Client: The target is an XRE family transcriptional regulator from Eubacteriales: MRQYIRYYPRLRDMREDHDLTQTQIAEVLGTVQTQYSKYEQGIQEIPFHHVITLAKLYNISLDYLAGLIDEERPLYRDAHKKR

The starting nanobody, numbered sequentially, is: QVQLVESGGGSVQAGGSLRLSCAASGNTSSILVMGWFRQAPGKEREGVAALLIPIGKTYYADSVKGRFTVSLDNAKNTVYLQMNSLKPEDTALYYCAAALGIGGRKGLRESGFHYWGQGTQVTVSA

Predicted starting complex, target first:
Amino acid sequence: MRQYIRYYPRLRDMREDHDLTQTQIAEVLGTVQTQYSKYEQGIQEIPFHHVITLAKLYNISLDYLAGLIDEERPLYRDAHKKR
Amino acid sequence: QVQLVESGGGSVQAGGSLRLSCAASGNTSSILVMGWFRQAPGKEREGVAALLIPIGKTYYADSVKGRFTVSLDNAKNTVYLQMNSLKPEDTALYYCAAALGIGGRKGLRESGFHYWGQGTQVTVSA
């Protein structure tokens, strides 16, 4: 019996927090709205390269997107902390 | 490195219009957001408008919604801020900025922006 996590609620949370539609995110990923909807619902596993693209788009850590931490930590270093 | 050069600032009477331009040059391929910030004397710098380049999504501060429009000319790597119905409280030094991703507050939080222009002055007289 396979058990694995396909549902990543922060995908929807981040998209809605930026007032973006599933169609707009699908365009960014090079796919169609119905396919992206399946990723958000956990019906199909989101490919990791799409997760990386979304992390860059949102400037958010992979740890946060995956639900491993609760702190919204930026992917890129803050402009005023260049050490 | 990315260089940003603003232009189009000046003095105008209340109710007037100005169009700011920001030309981006250098290694711009990783830039996903172009934004405008402003700083009035004695105040903190605040986000005004931002544009998410791949899909053209725009974000605006509540104080400028309906009056300001941000747009992009991809062929010229230039972002514009059309400012209409200007008010004296719009007087500020306006900065163009670029970011690698949207970040918090719909691209209106300055900490997410790594590249900045030198600013262009907008003065709105009563």

Consultant: All structures and binding effects here are computed rather than measured, so they may be mistaken.

Client: What does L52N do in the nanobody's CDR2?

Consultant: The design is predicted to bind far worse. L52 rests against the target's L20 and L57, whereas with asparagine the model finds no reliable binding position. A polar amide probably makes a poor partner for these hydrophobic side chains.

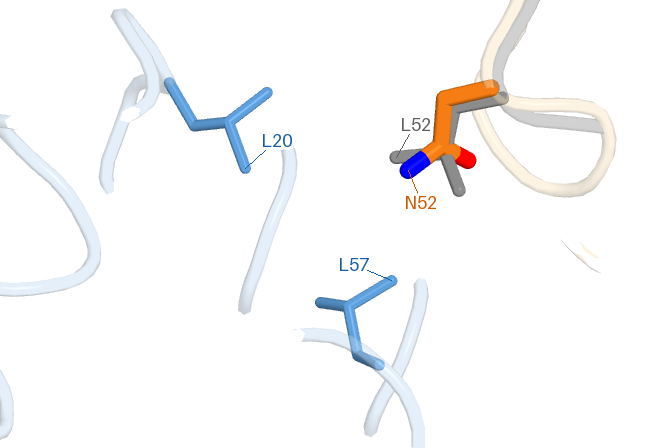
L52N beside target L20 and L57, with the old side chain gray, the new one orange and target residues blue. Throughout, dashed lines are the polar contacts of just the one model drawn; the discussion ignores those that don't recur across predictions.

Client: And Y59T, in the same loop?

Consultant: It is a much poorer predicted binder. Y59 lies against the target's H18 and hydrogen-bonds to its backbone. The variant's placement is uncertain, but threonine, despite having a hydroxyl, seems too short to do the same job.

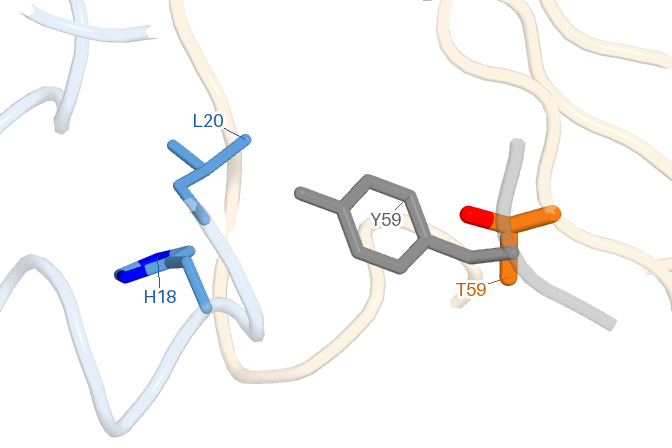
Y59T with target H18 and L20.

Client: What about G103R in CDR3?

Consultant: The modelled interface improves, and this design becomes the template for further substitutions. Glycine used its backbone to hydrogen-bond with the target's H18 and Y58. Arginine instead reaches target P74 and forms a salt bridge with D78. The binder's S111 also gains contact with target D78 and a backbone hydrogen bond to A79. Engaging this loop of the target apparently outweighs losing the glycine's bonds and the packing of binder I102 against target L57.

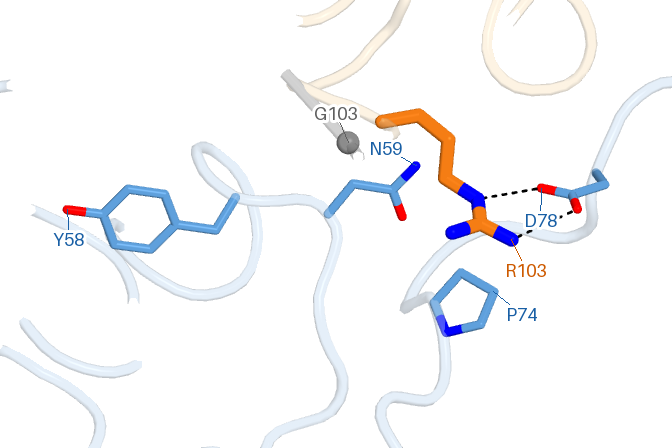
G103R with target Y58, N59, P74 and D78.

Client: How does G101Q fare on that template?

Consultant: By the model, it is far less likely to bind. G101 in CDR3 only grazes the target's K56, L57, N59 and Y76, and the glutamine variant cannot be placed with confidence. There may be no room for a side chain, or the loop may need glycine's flexibility.

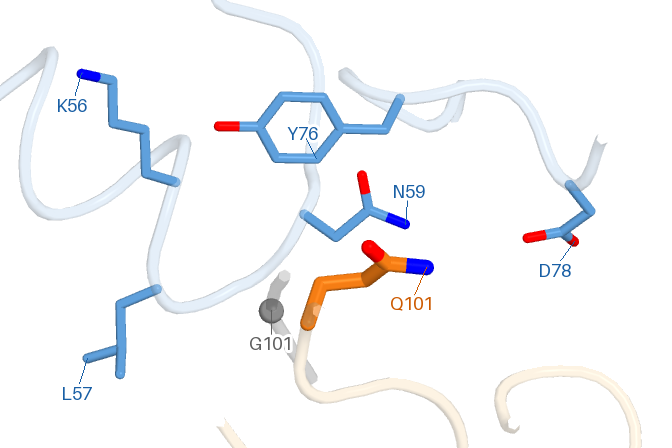
G101Q with target K56, L57, N59, Y76 and D78.

Client: Suppose G101Q comes with L52E and P54N in CDR2?

Consultant: That is predicted to destabilize the complex severely. No dependable arrangement emerges. L52E puts a charge where leucine met target L20 and L57, while P54N removes a rigid proline that skims E27 and V28. G101Q is already damaging alone, so the effects of the other two remain unknown.

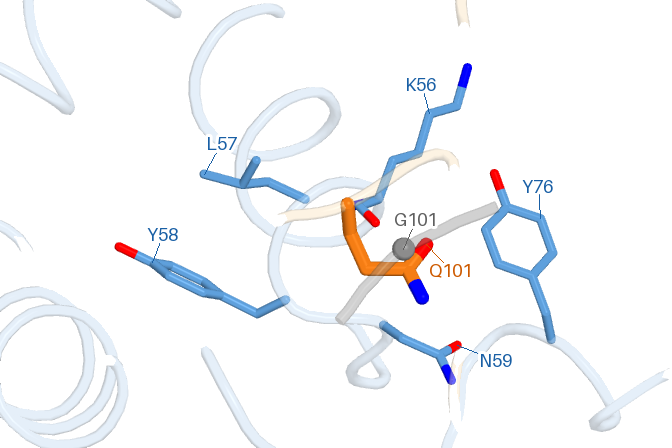
G101Q, from the triple substitution, with target K56, L57, Y58, N59 and Y76.

Client: What happens with R103I?

Consultant: The modelled interface deteriorates sharply. Arginine's contacts with target P74 and D78 give way to an unresolved binding position. Isoleucine cannot form the salt bridge, and its short, branched shape may suit the loop poorly.

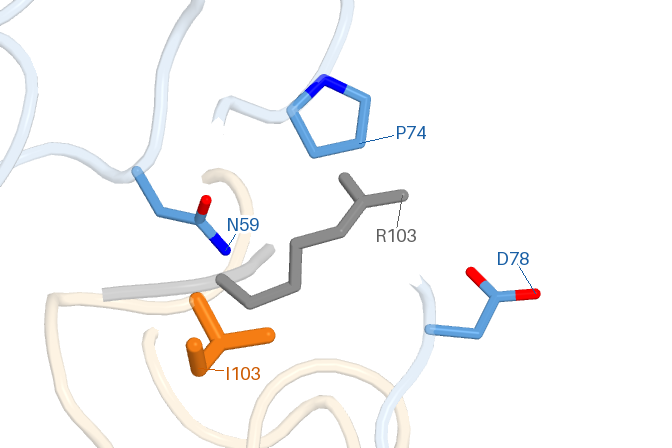
R103I with target N59, P74 and D78.

Client: And R105W, a little further along CDR3?

Consultant: It is predicted to bind much worse. R105 only brushes the target's D17, so contacts hardly explain why the model can no longer settle on a complex. The positive charge may help near this acidic residue, or tryptophan may disturb the loop.

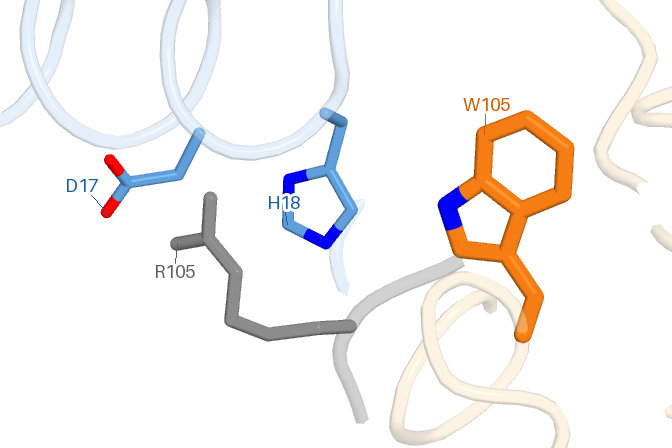
R105W laid onto the template's pose, with target D17 and H18.

Client: What if CDR2 takes I55Q, K57R and Y59L together?

Consultant: The result is a far poorer predicted binder. In the template, I55 leans on target Q24 and E27, K57 lies along D19 and L20 and hydrogen-bonds to the D19 backbone, and Y59 bonds to the H18 backbone. The variant has no trustworthy pose. Leucine cannot supply tyrosine's hydrogen bond, but the loss cannot be assigned to one substitution.

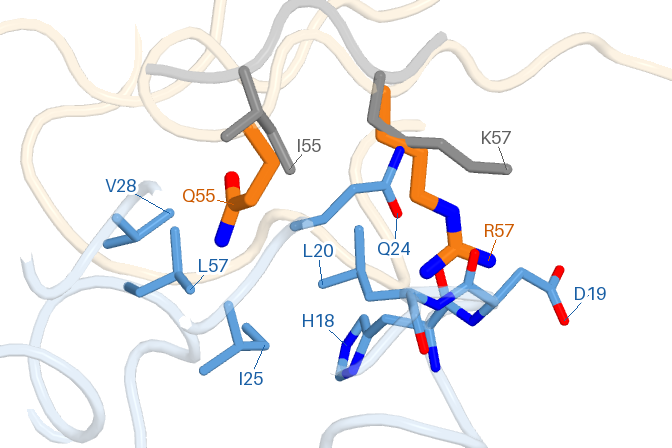
K57R and I55Q laid onto the template's pose, with target H18, D19, L20, Q24, I25, V28 and L57.

Client: What does L32G do in CDR1?

Consultant: The model makes binding much less likely. L32 sits against the target's L57, while glycine keeps no lasting contact, and the nanobody shifts. Binder L52 leaves target L20 and L57, and I55 leaves E27. New contacts from binder S30, P54 and I55, to target Y76, L57 and L20 respectively, apparently fail to compensate. L32 seems to help seat the neighbouring CDR2.

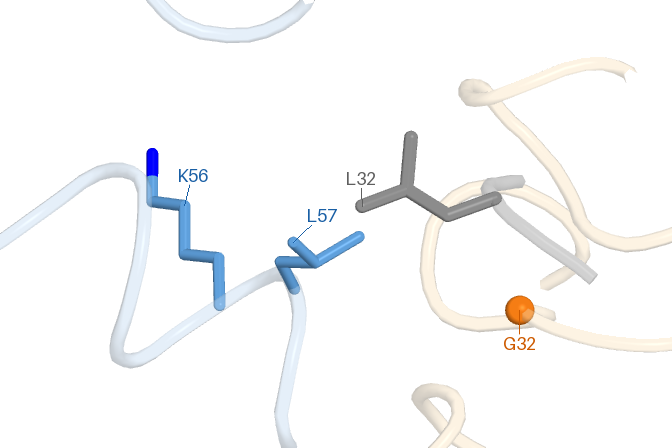
L32G with target K56 and L57.

Client: And L52G?

Consultant: A large destabilization of the complex is predicted. Glycine leaves no side chain to cover target L20 and L57, and the binding position becomes uncertain. Taken with L52N, this suggests that the site needs hydrophobic bulk.

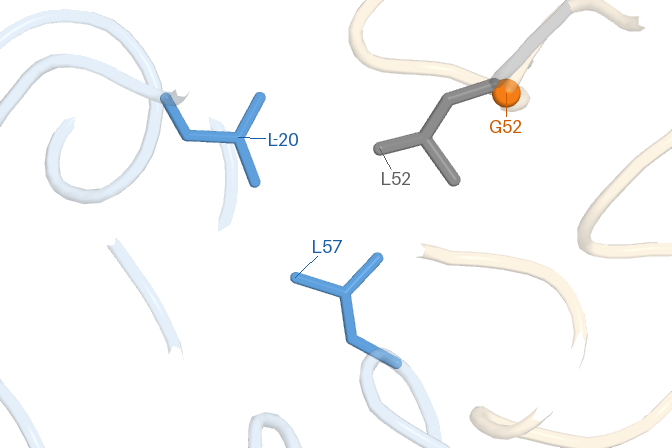
L52G laid onto the template's pose, with target L20 and L57.

Client: How about G101D?

Consultant: It is predicted to bind far worse. Where glycine fitted close to target K56, L57, N59 and Y76, aspartate yields no convincing complex, even with a lysine nearby to attract it. As with glutamine, crowding or backbone strain is a plausible cause.

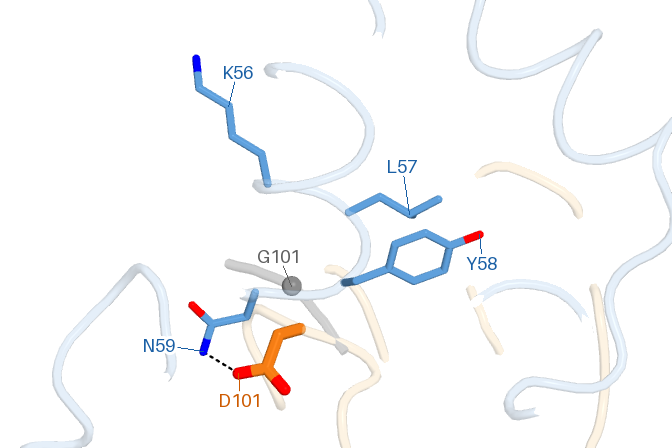
G101D with target K56, L57, Y58 and N59.

Client: What comes of combining I53K, L100D and R103G?

Consultant: The modelled interface deteriorates badly. I53 in CDR2 had no persistent target contact, but L100 in CDR3 lay against target Y76, and R103 engaged P74 and D78. The variant trades that leucine for a charge, removes the salt bridge and cannot be positioned reliably. Which change matters most is unclear.

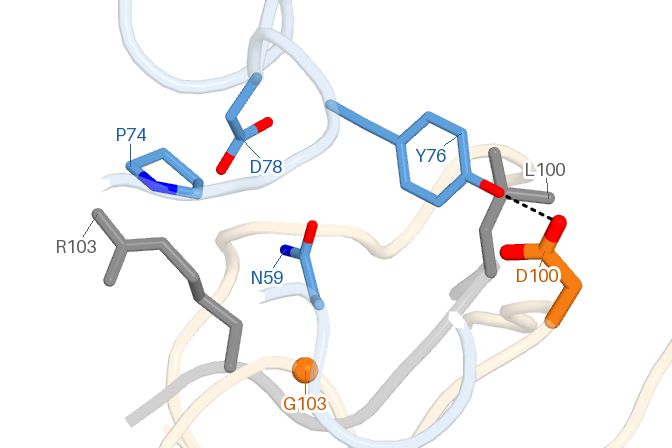
L100D and R103G with target N59, P74, Y76 and D78.

Client: What about I55V?

Consultant: This is a better predicted binder, and it becomes the template. Valine keeps the contact with target Q24 and gives up E27, while binder I102 gains packing against target Y58. The smaller side chain may let the nanobody settle more comfortably, though the contacts do not establish why.

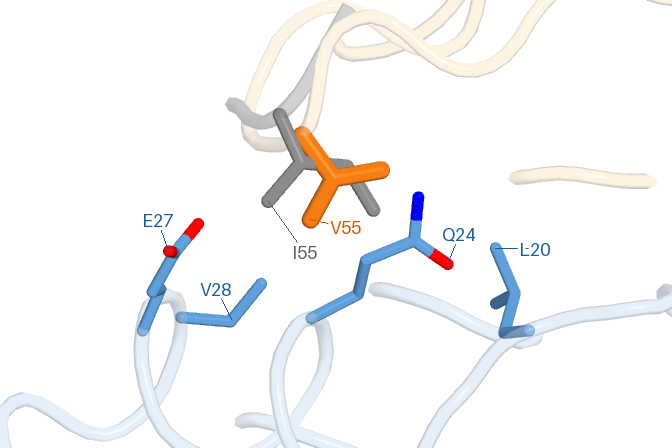
I55V with target L20, Q24, E27 and V28.

Client: And R103Y, S111R and F113Y together in CDR3?

Consultant: The design is predicted to bind better, so all three pass into the template. Y103 spreads across target N59, I60, R73 and P74 and hydrogen-bonds to the E72 backbone. R111 gives up serine's backbone bond to A79 but takes on arginine's former role at 103, touching P74 and pairing with D78. Y113, like phenylalanine, only grazes A79. Elsewhere, binder K106 forms a salt bridge with target D19, and binder K57 loses its bond to that residue's backbone. Wider coverage with the D78 pairing preserved could explain the gain, but no substitution is isolated.

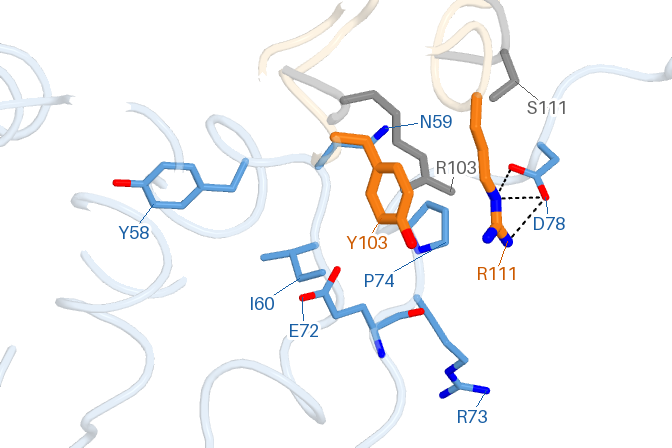
R103Y and S111R with target Y58, N59, I60, E72, R73, P74 and D78.

Client: What does Y113S do from there?

Consultant: It is far less likely to bind, by the model. Serine skims target A79 much as tyrosine did, but binder Y103 loses target I60 and R73, and R111 loses P74. Binder G104 does gain a backbone hydrogen bond to target H18. The ring at 113 may support the shape of CDR3, helping other residues reach the target.

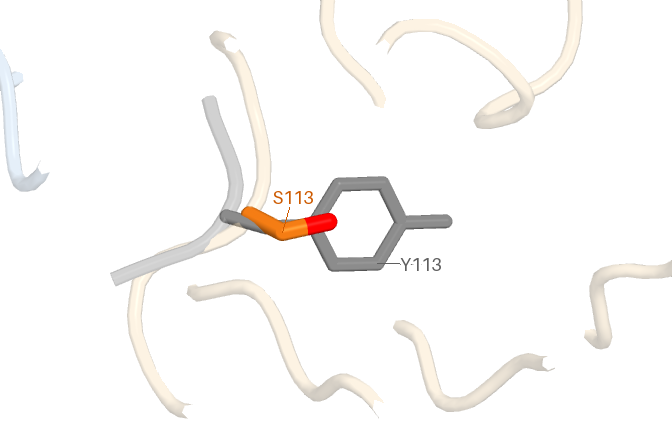
Y113S, with no target residue close enough to be drawn.

Client: And Y113N?

Consultant: Predicted binding is worse, though the drop is smaller than with serine. Asparagine loses the faint contact with target A79, which explains little by itself. A supporting role for the aromatic ring would fit both results.

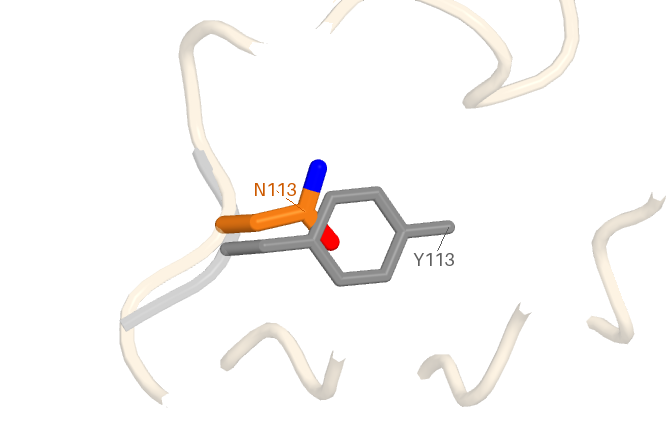
Y113N, with no target residue near enough to appear.

Client: How do G101Q, K106Y and Y115R fare together?

Consultant: They are predicted to destabilize the complex greatly, leaving its geometry in doubt. K106Y removes the charge that pairs with target D19, while Y115 had no regular target contact to lose. G101Q again adds a side chain beside target K56 and L57 and could account for the loss alone.

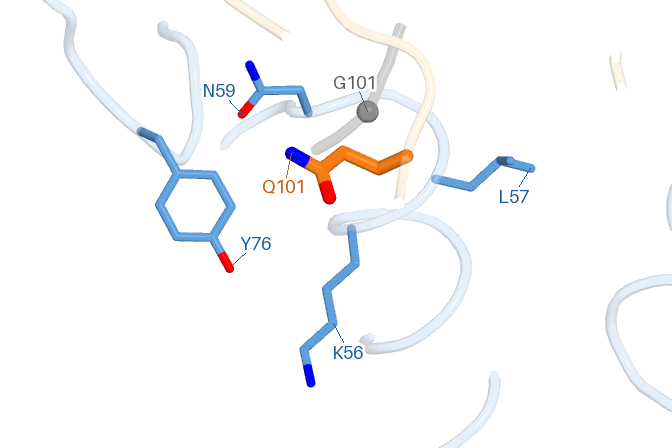
G101Q, from this combination, with target K56, L57, N59 and Y76.

Client: What about L32Y, K57Y and G112Y?

Consultant: That design is a much poorer predicted binder. Y32 still meets target L57, and Y57 still meets D19 and L20. Where G112 only brushed N59, Y112 lies against target P74, Y76, R77 and D78, and binder R111 gains a backbone bond to A79. However, binder Y103 loses I60 and R73, and R111 loses P74, just as with Y113S. The added bulk may displace more valuable contacts, though no single tyrosine can be blamed.

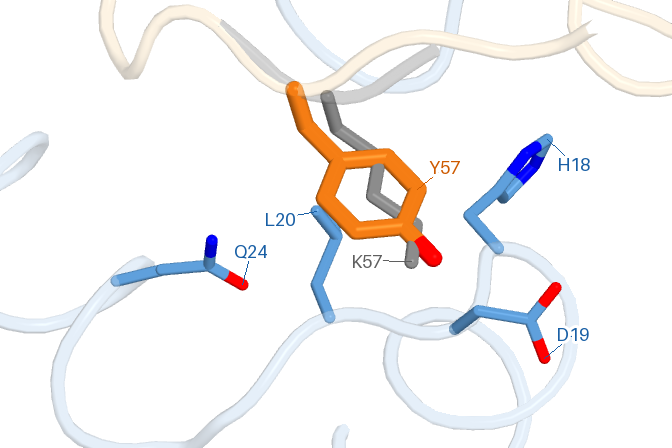
K57Y with target H18, D19, L20 and Q24.

Client: Which design comes out best overall?

Consultant: The template carrying I55V, G103Y, S111R and F113Y relative to the start. It is predicted to bind far better than the starting nanobody, with a confidently modelled interface: QVQLVESGGGSVQAGGSLRLSCAASGNTSSILVMGWFRQAPGKEREGVAALLIPVGKTYYADSVKGRFTVSLDNAKNTVYLQMNSLKPEDTALYYCAAALGIYGRKGLRERGYHYWGQGTQVTVSA

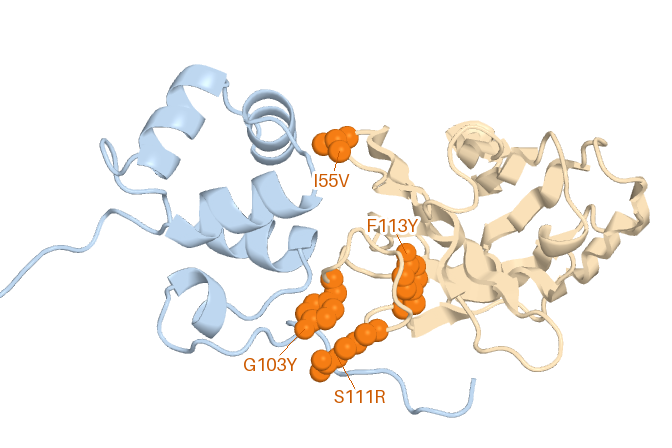
The final complex, with the target pale blue, the binder pale orange and side chains that differ from the start as orange spheres.

Client: So what does this target want from a binder?

Consultant: The predictions favor hydrophobic cover for target L20 and L57, supplied by binder L32 and L52, with a compact valine at 55 beside target Q24. Around target H18 and D19, they favor a tyrosine at 59 that reaches the backbone, alongside binder K57, I102 and the salt-bridging K106.

Along the target's loop from E72 to A79, the preferred arrangement combines a broad aromatic at 103 with arginine at 111 for D78. Binder L100 and H114 cover target Y76, and framework R45 touches target R83, although their individual contributions are untested.

The predictions also favor keeping glycine at 101, arginine at 105 and an aromatic at 113, despite their light contact with the target. They argue against polar residues at 52, glycine at 32 or 52, threonine at 59, isoleucine at 103, and added bulk that pulls Y103 and R111 away from their partners.